Biochemist: The target is B5 reductase 1 from Bacillariophycidae, possibly just one domain of it: MTQTKLIKKTTLVSAAATRLPVHTLTFAIPRFDPSVHRGKSHSEVAIDKGDVVKMVIPGYKPKSYSMSALREQEFDVTFKVYPNGRASGFLDSMKVGDELESFGKSSGRHHNPGSFVGIVSYGVGITEGLPVTKAELEKGDAEKVVLLWASRTMGDTFWHEEIKALQNEYPGRFEMVHILSREEHQGCFHGHITPKLLDQAFQPADRGQARFLSVGTKDMMRITNRMLEEIGYPMPEHALLPKSRSSHHQRHGKHHSRTSCKDRKHHKGRECDKKHRR

The starting minibinder is: MLIREFEIDQYSFKIFEIDGDLVVLAYDLEDDEDDVDDDDYAQVYYDFDEDGNLRIINPEGEYVV

Predicted starting complex, target first:
Amino acid sequence: MTQTKLIKKTTLVSAAATRLPVHTLTFAIPRFDPSVHRGKSHSEVAIDKGDVVKMVIPGYKPKSYSMSALREQEFDVTFKVYPNGRASGFLDSMKVGDELESFGKSSGRHHNPGSFVGIVSYGVGITEGLPVTKAELEKGDAEKVVLLWASRTMGDTFWHEEIKALQNEYPGRFEMVHILSREEHQGCFHGHITPKLLDQAFQPADRGQARFLSVGTKDMMRITNRMLEEIGYPMPEHALLPKSRSSHHQRHGKHHSRTSCKDRKHHKGRECDKKHRR
Amino acid sequence: MLIREFEIDQYSFKIFEIDGDLVVLAYDLEDDEDDVDDDDYAQVYYDFDEDGNLRIINPEGEYVV
């Protein structure tokens, strides 16, 4: 495990009205030392070799974050601050110079390349969606990568310079699409993600070669995959890009038996949940 | 500050009032995580219907995400 030092804090979204703040923390990685990294557990990797960092939150459990950037001796973590979140509250309280025990992780899932990649990010899910977009563009297998970002308003969005840089670097290959539920804005869709919107935004030459990631709540991801099936995409397991383990809603978690038994347990759980109040 | 907390179907909802506005968080209890707090929740949309009732919105306008 590595003591990483906070060197910069950047506010991407300030607290306002119905907005929770979003910050990026930049941590310095100490110089690699083979003797310090030797004997790491089988699930750990050096931070500079992973795509996820696991941060040891004092007085709580370790929490995983997708790295929104990784550079030679530093990395960025971008997160939303939740009112009573012990991890997000701790990270928000850190000051430049503070240290935090951290270690790298790999998402680990095998990925079947395709000629088209569609990424659907809901709100702060962009903190995983954008790094995956960059990775798919850098791999070069996809002829087109389309990133859909659903937000309430443009003011809830961030990383405008980073997205613009990707558009400039990959002209014709990368497309950014904003969907705003509470704002009409030039060049953006207004409303929610629907089958019609997905069919309009995703135009692969070969639907069998399309690969998808959705990041949001478990229901948003499930509904998104259902919408893709509805408009005619084949959705075998390999059509889904692997998610980072930092995602709370683990689609590739080891509880597949829950999905097969879900309806029956839910109906029984609904028996116990008889207090439907309004 | 937290003004309401309740469960509907498999979801736990928390409603906070912050600076005169609402923040609504949802957690899917089927995820069955240990030592859950607000970091495991997701912020979800809401509006008010014509009668002034709070409506929690997923992408399709339902109160469950």
């Amino acid at each position: 495990m590595t003591q990483t030092k906070l060197i910069k804090k950047t506010t991407l979204v300030s607290a306002a009205a119905t907005r929770l703040p979003v910050h990026t923390l930049t941590f310095a990685i100490p110089r690699f030392d083979p003797s310090v990294h030797r004997g790491k557990s089988h699930s750990e990797v050096a931070i500079d070799k992973g795509d996820v960092v696991k941060m040891v939150i004092p007085g709580y459990k370790p929490k995983s974050y997708s790295m929104s950037a990784l550079r030679e001796q530093e990395f960025d973590v971008t997160f939303k601050v939740y009112p009573n979140g012990r991890a997000s509250g701790f990270l928000d309280s850190m000051k430049v110079g503070d240290e935090l025990e951290s270690f790298g992780k790999s998402s680990g899932r095998h990925h079947n390349p395709g000629s088209f990649v569609g990424i659907v990010s809901y709100g702060v899910g962009i903190t995983e969606g954008l790094p995956v977009t960059k990775a798919e563009l850098e791999k070069g297998d996809a002829e087109k990568v389309v990133l859909l970002w659903a937000s309430r308003t443009m003011g809830d969005t961030f990383w405008h310079e980073e997205i613009k840089a990707l558009q400039n670097e990959y002209p014709g290959r990368f497309e950014m699409v904003h969907i705003l539920s509470r704002e009409e804005h030039q060049g953006c869709f207004h409303g929610h993600i629907t089958p019609k919107l997905l069919d309009q935004a995703f135009q692969p030459a070969d639907r069998g070669q399309a690969r998808f990631l959705s990041v949001g709540t478990k229901d948003m991801m499930r509904i998104t995959n259902r919408m893709l099936e509805e408009i005619g995409y084949p959705m075998p397991e390999h059509a889904l890009l692997p998610k980072s383990r930092s995602s709370h809603h683990q689609r590739h978690g080891k509880h597949h038996s829950r999905t097969s038994c879900k309806d029956r347990k839910h109906h029984k759980g609904r028996e116990c949940d008889k207090k439907h109040r309004r | 500050m937290l003004i309401r907390e309740f469960e509907i179907d498999q979801y736990s909802f928390k409603i906070f009032e912050i600076d005169g506005d609402l923040v609504v968080l949802a957690y899917d209890l089927e995820d069955d995580e240990d030592d859950v707090d607000d970091d495991d929740y997701a912020q979800v949309y809401y509006d008010f219907d014509e009668d002034g009732n709070l409506r929690i919105i997923n992408p399709e306008g339902e109160y469950v995400v």

The structures and binding effects here, however plausible, are computed rather than measured.

If we swap in I to Y at position 18, on the binder's second strand, does it hold the target any differently?

Structural biologist: I18 has no dependable contacts, because the starting design can't be placed reliably on the target. The variant is predicted to lose hold. It can't be placed either, so the cause is unclear.

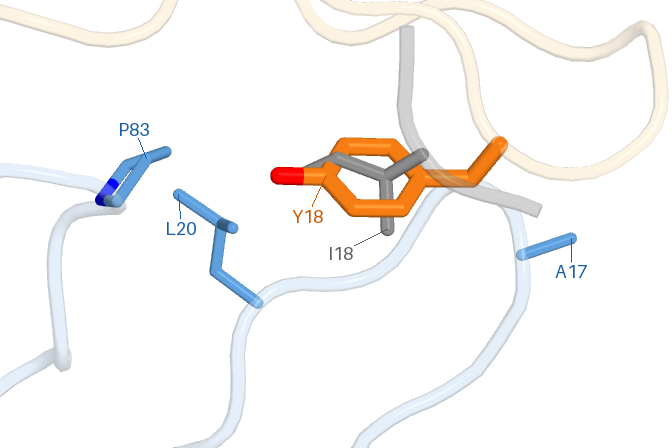
I to Y at position 18, with the old side chain gray, the new one orange and target A17, L20 and P83 blue. Dashes in these pictures mark polar contacts in a single prediction; the text follows the consensus of the predictions, so the two can differ.

Biochemist: Is Y to G at position 11, on the same strand, harmful or helpful?

Structural biologist: Y11's partners are likewise unknown. The mutation is predicted to be harmful, with no settled binding position to explain why. The starting design stays.

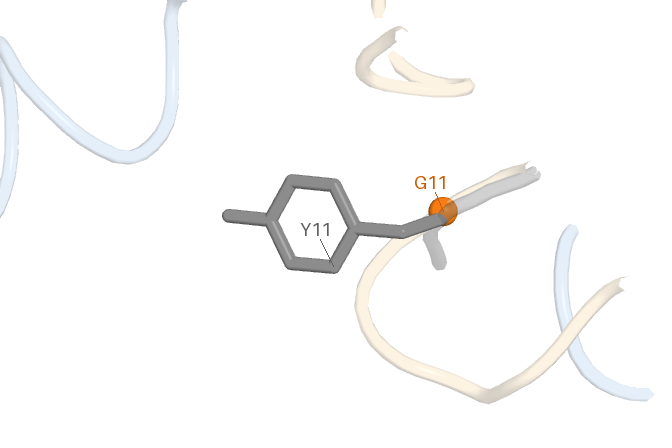
Y to G at position 11, with no target residue near enough to draw.

Biochemist: Does Y to D at position 45, on the fourth strand, represent an improvement?

Structural biologist: Y45 has no assignable contacts either. The prediction is a large improvement, making this the best design so far. The binder now docks convincingly: D45 lies against target R152 and R182, forms a salt bridge with R182 and hydrogen-bonds to S181. A small acid probably suits this positive patch better than a bulky ring.

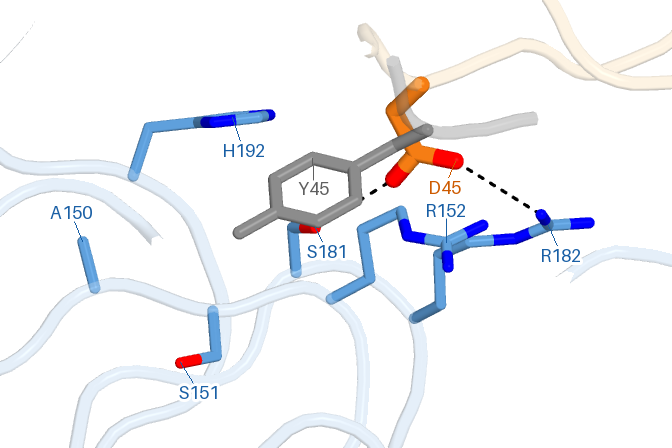
Y to D at position 45, near target R152, S181 and R182.

Biochemist: On that design's third strand, V23 rests against target T18 and L20. Suppose we introduce V to Y at position 23. What happens?

Structural biologist: Binding is expected to weaken greatly, so valine stays. The binder no longer docks reliably, perhaps because the ring is too large for that space.

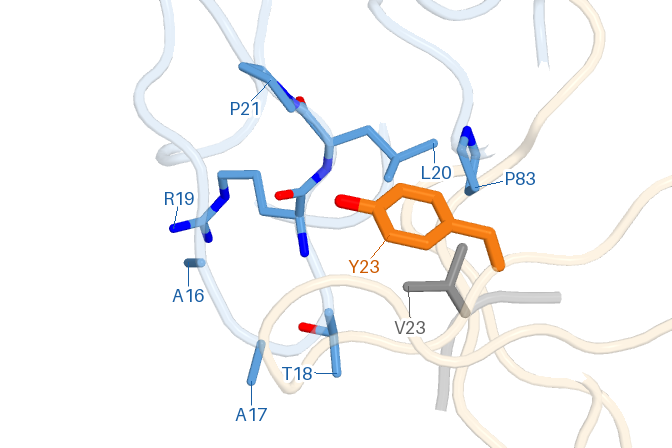
V to Y at position 23, overlaid on the earlier complex near target T18, R19 and L20.

Biochemist: Binder Y11 now touches and hydrogen-bonds to D219, on a target helix. Does Y to E at position 11 weaken or strengthen binding?

Structural biologist: It sharply weakens predicted binding, and the placement becomes uncertain. Glutamate may repel D219, and since glycine also fares worse here, the tyrosine itself probably matters. Y11 stays.

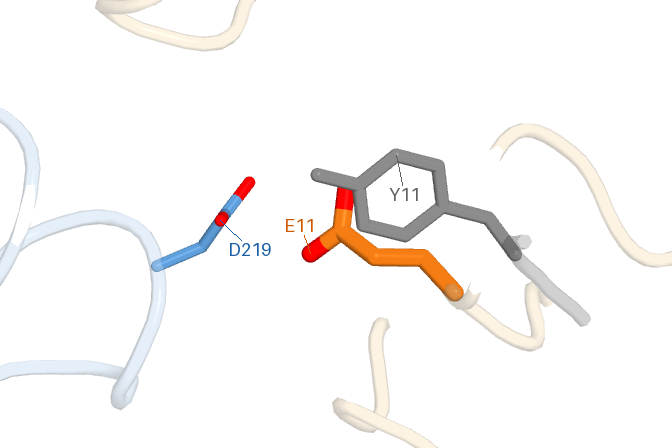
Y to E at position 11, beside target D219.

Biochemist: V65, at the binder's end, makes no lasting target contact. V to D at position 65: good idea or bad?

Structural biologist: Neither, really. Predicted binding holds steady, and the mutation isn't kept. D65 also finds no partner, but the binder shifts. Its D28 and D31 gain salt bridges to target R222 while its D45 loses the one to target R182, changes that may cancel out.

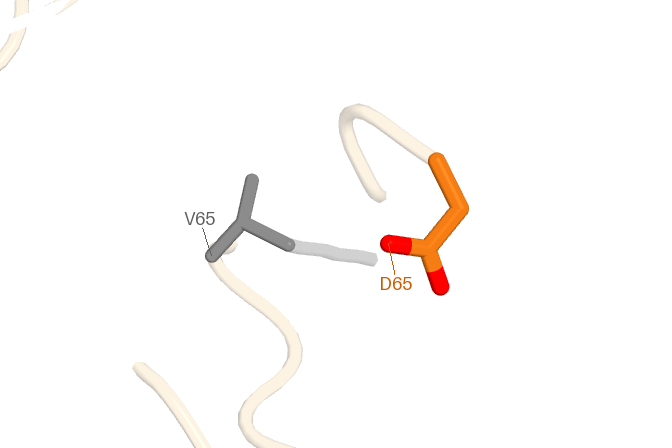
V to D at position 65, with no target residue within drawing range.

Biochemist: F16, on the binder's second strand, leans on target P83. With F to Y at position 16, does it hold on any differently?

Structural biologist: Yes, it's predicted to hold better, and becomes the best design so far. The ring still meets P83, and Y16 adds a hydrogen bond to target N84, plausibly through its hydroxyl. A shift also brings binder D38 against target Y82, which may help.

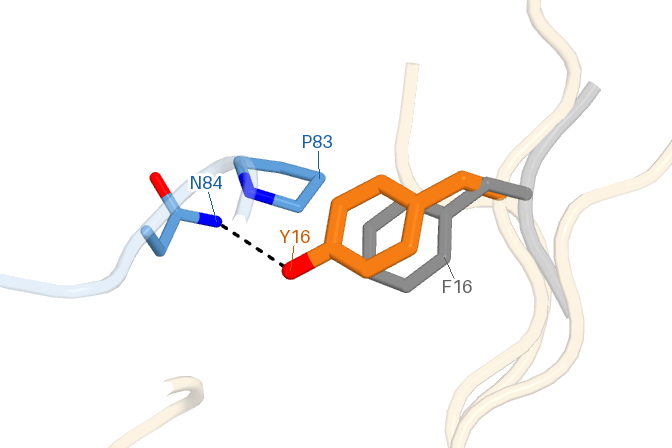
F to Y at position 16, beside target P83 and N84.

Biochemist: P59, in a binder loop, contacts target M220. Is P to N at position 59 harmful or helpful?

Structural biologist: Roughly neutral in the prediction, so proline stays. The binder moves and N59 meets target I223, apparently trading one helix contact for another.

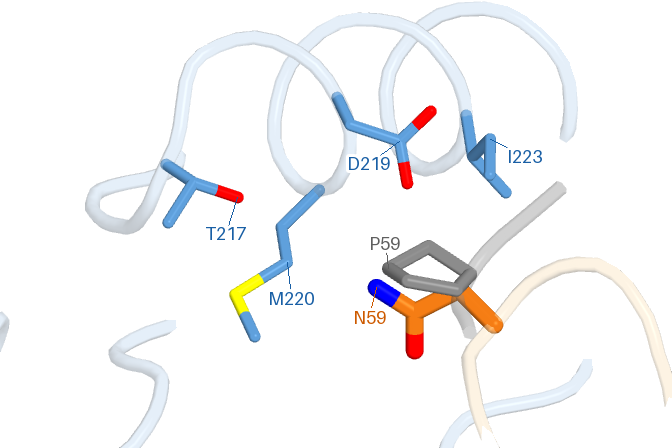
P to N at position 59, near target M220 and I223.

Biochemist: Binder F6, on the first strand, has no stable partner, and A42, in a loop, just grazes target Y82 and T217. Are F to Y at position 6 and A to I at position 42 together an improvement?

Structural biologist: No, a predicted regression, and neither is kept. Y6 stays unengaged, while I42 presses against target T217 and M220 and the binder shifts. The extra bulk might displace it, but neither mutation can be blamed alone.

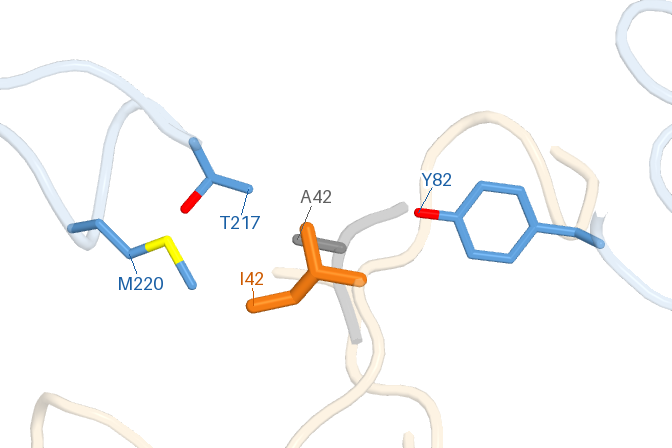
A to I at position 42, near target Y82, T217 and M220.

Biochemist: Binder loop residue D39 nestles against target G85, A87 and S88, hydrogen-bonding to the backbone of R86, A87 and S88 and to the S88 side chain. What would D to Q at position 39 do?

Structural biologist: Predicted binding falls steeply, so aspartate stays. The variant has no dependable placement. Backbone NH groups at the start of a helix welcome a compact, negative side chain, and glutamine, longer and neutral, probably can't substitute.

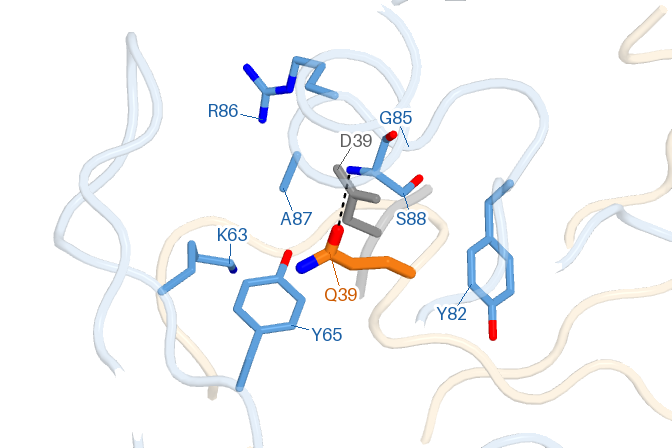
D to Q at position 39, beside target G85, R86, A87 and S88.

Biochemist: D9, in a binder loop, only brushes target K262. Does D to E at position 9 weaken or strengthen binding?

Structural biologist: Neither; computed binding is steady, and D9 remains. The binder shifts and E9 makes no lasting contact, suggesting that the acid's length matters little here.

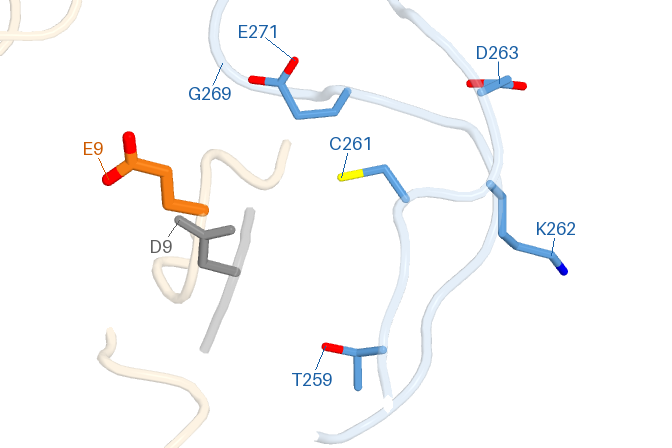
D to E at position 9, near target C261, K262 and D263.

Biochemist: Binder D21, on the third strand, touches target A17 and T18, while N58, on the fifth, has no regular partner. D to E at position 21 with N to T at position 58: good idea or bad?

Structural biologist: Good idea: predicted affinity rises, and both join the best design so far. E21 touches the same residues, and T58 remains unengaged. The binder shifts, losing the packing of its Y11 against target D219 and its D45 against target R152. These contacts don't explain the gain or show which mutation supplies it.

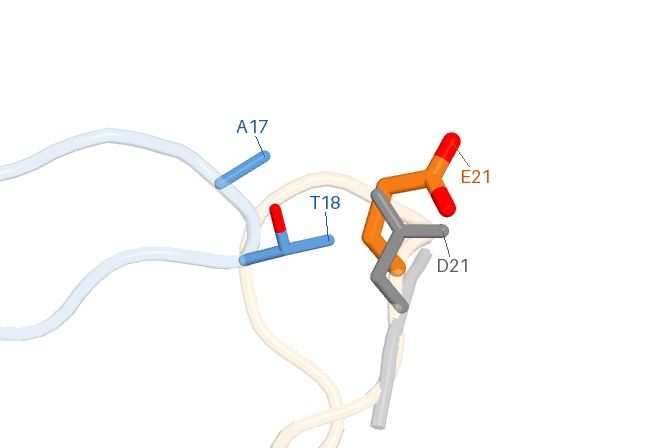
D to E at position 21, beside target A17 and T18.

Biochemist: D28, on the binder's third strand, forms a salt bridge with target R222 but sits near negatively charged target D219. Does D to N at position 28 change the hold?

Structural biologist: Yes, the modelled hold is better, and the mutation carries forward. N28 touches and hydrogen-bonds to D219, so relief from repulsion probably outweighs the lost bridge. As the binder resettles, its Y11 packs against D219 again and its I18 and D19 reach target R19, while contacts with target A17 and T18 go.

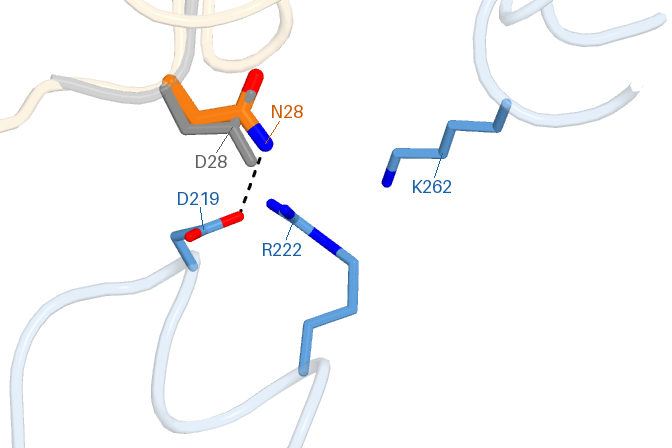
D to N at position 28, near target D219 and R222.

Biochemist: Binder loop residue D37 touches target Y60, G85 and R86, with a salt bridge to R86 and a hydrogen bond to its backbone. Is D to Y at position 37 harmful or helpful?

Structural biologist: Very harmful, by the prediction, so it's dropped. Y37 lies against target Y60, K61 and K63, and the shifted binder loses packing against target R19. Giving up the R86 interactions is a likely cause.

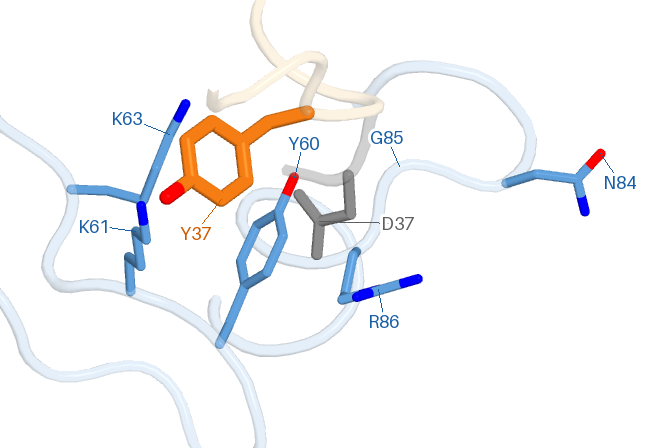
D to Y at position 37, near target Y60, K61, K63 and R86.

Biochemist: Starting from that same aspartate paired with target R86, is D to Q at position 37 an improvement?

Structural biologist: No, a large predicted regression. Q37 still touches target Y60 and R86, but without the salt bridge or hydrogen bond, and binder D35 loses its backbone bond to R86 too. Both replacements suggest that this spot needs aspartate's charge and short reach.

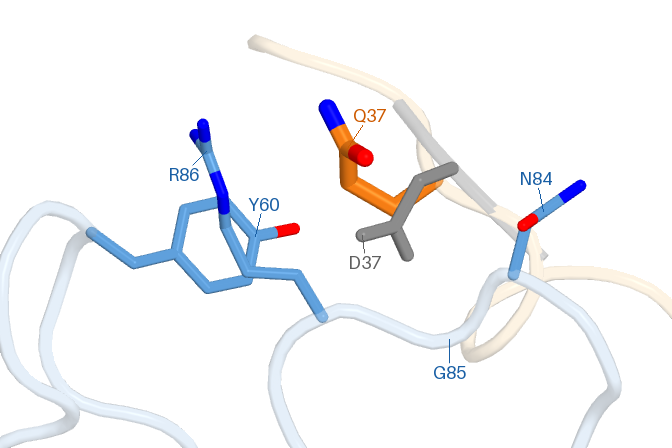
D to Q at position 37, near target Y60, G85 and R86.

Biochemist: Which design comes out best overall?

Structural biologist: The one carrying Y16, E21, N28, D45 and T58, predicted to bind far better than the start: MLIREFEIDQYSFKIYEIDGELVVLAYNLEDDEDDVDDDDYAQVDYDFDEDGNLRIITPEGEYVV

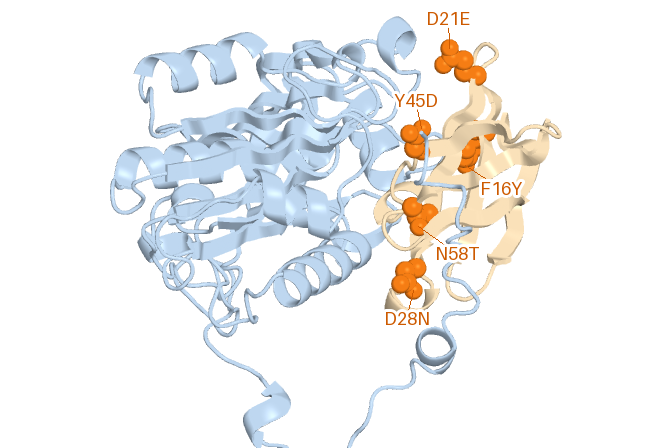
The final complex, with the target pale blue, the binder pale orange and side chains that differ from the start as orange spheres.

Biochemist: What does this target want from a binder?

Structural biologist: The predictions favor short acids at three binder positions: 37 against target R86, 39 at the start of the target's R86 to S88 helix, and 45 beside target S181 and R182. Near target D219 they prefer neutral hydrogen-bonding groups, as in binder Y11 and N28. They also favor tyrosine at binder position 16, against target P83 and N84, and a compact hydrophobic residue at 23, against target L20.

In the binder, they argue against replacing the aspartates at 37 and 39 with larger neutral residues, putting a bulky ring at 23, or placing acids at 11 and 28.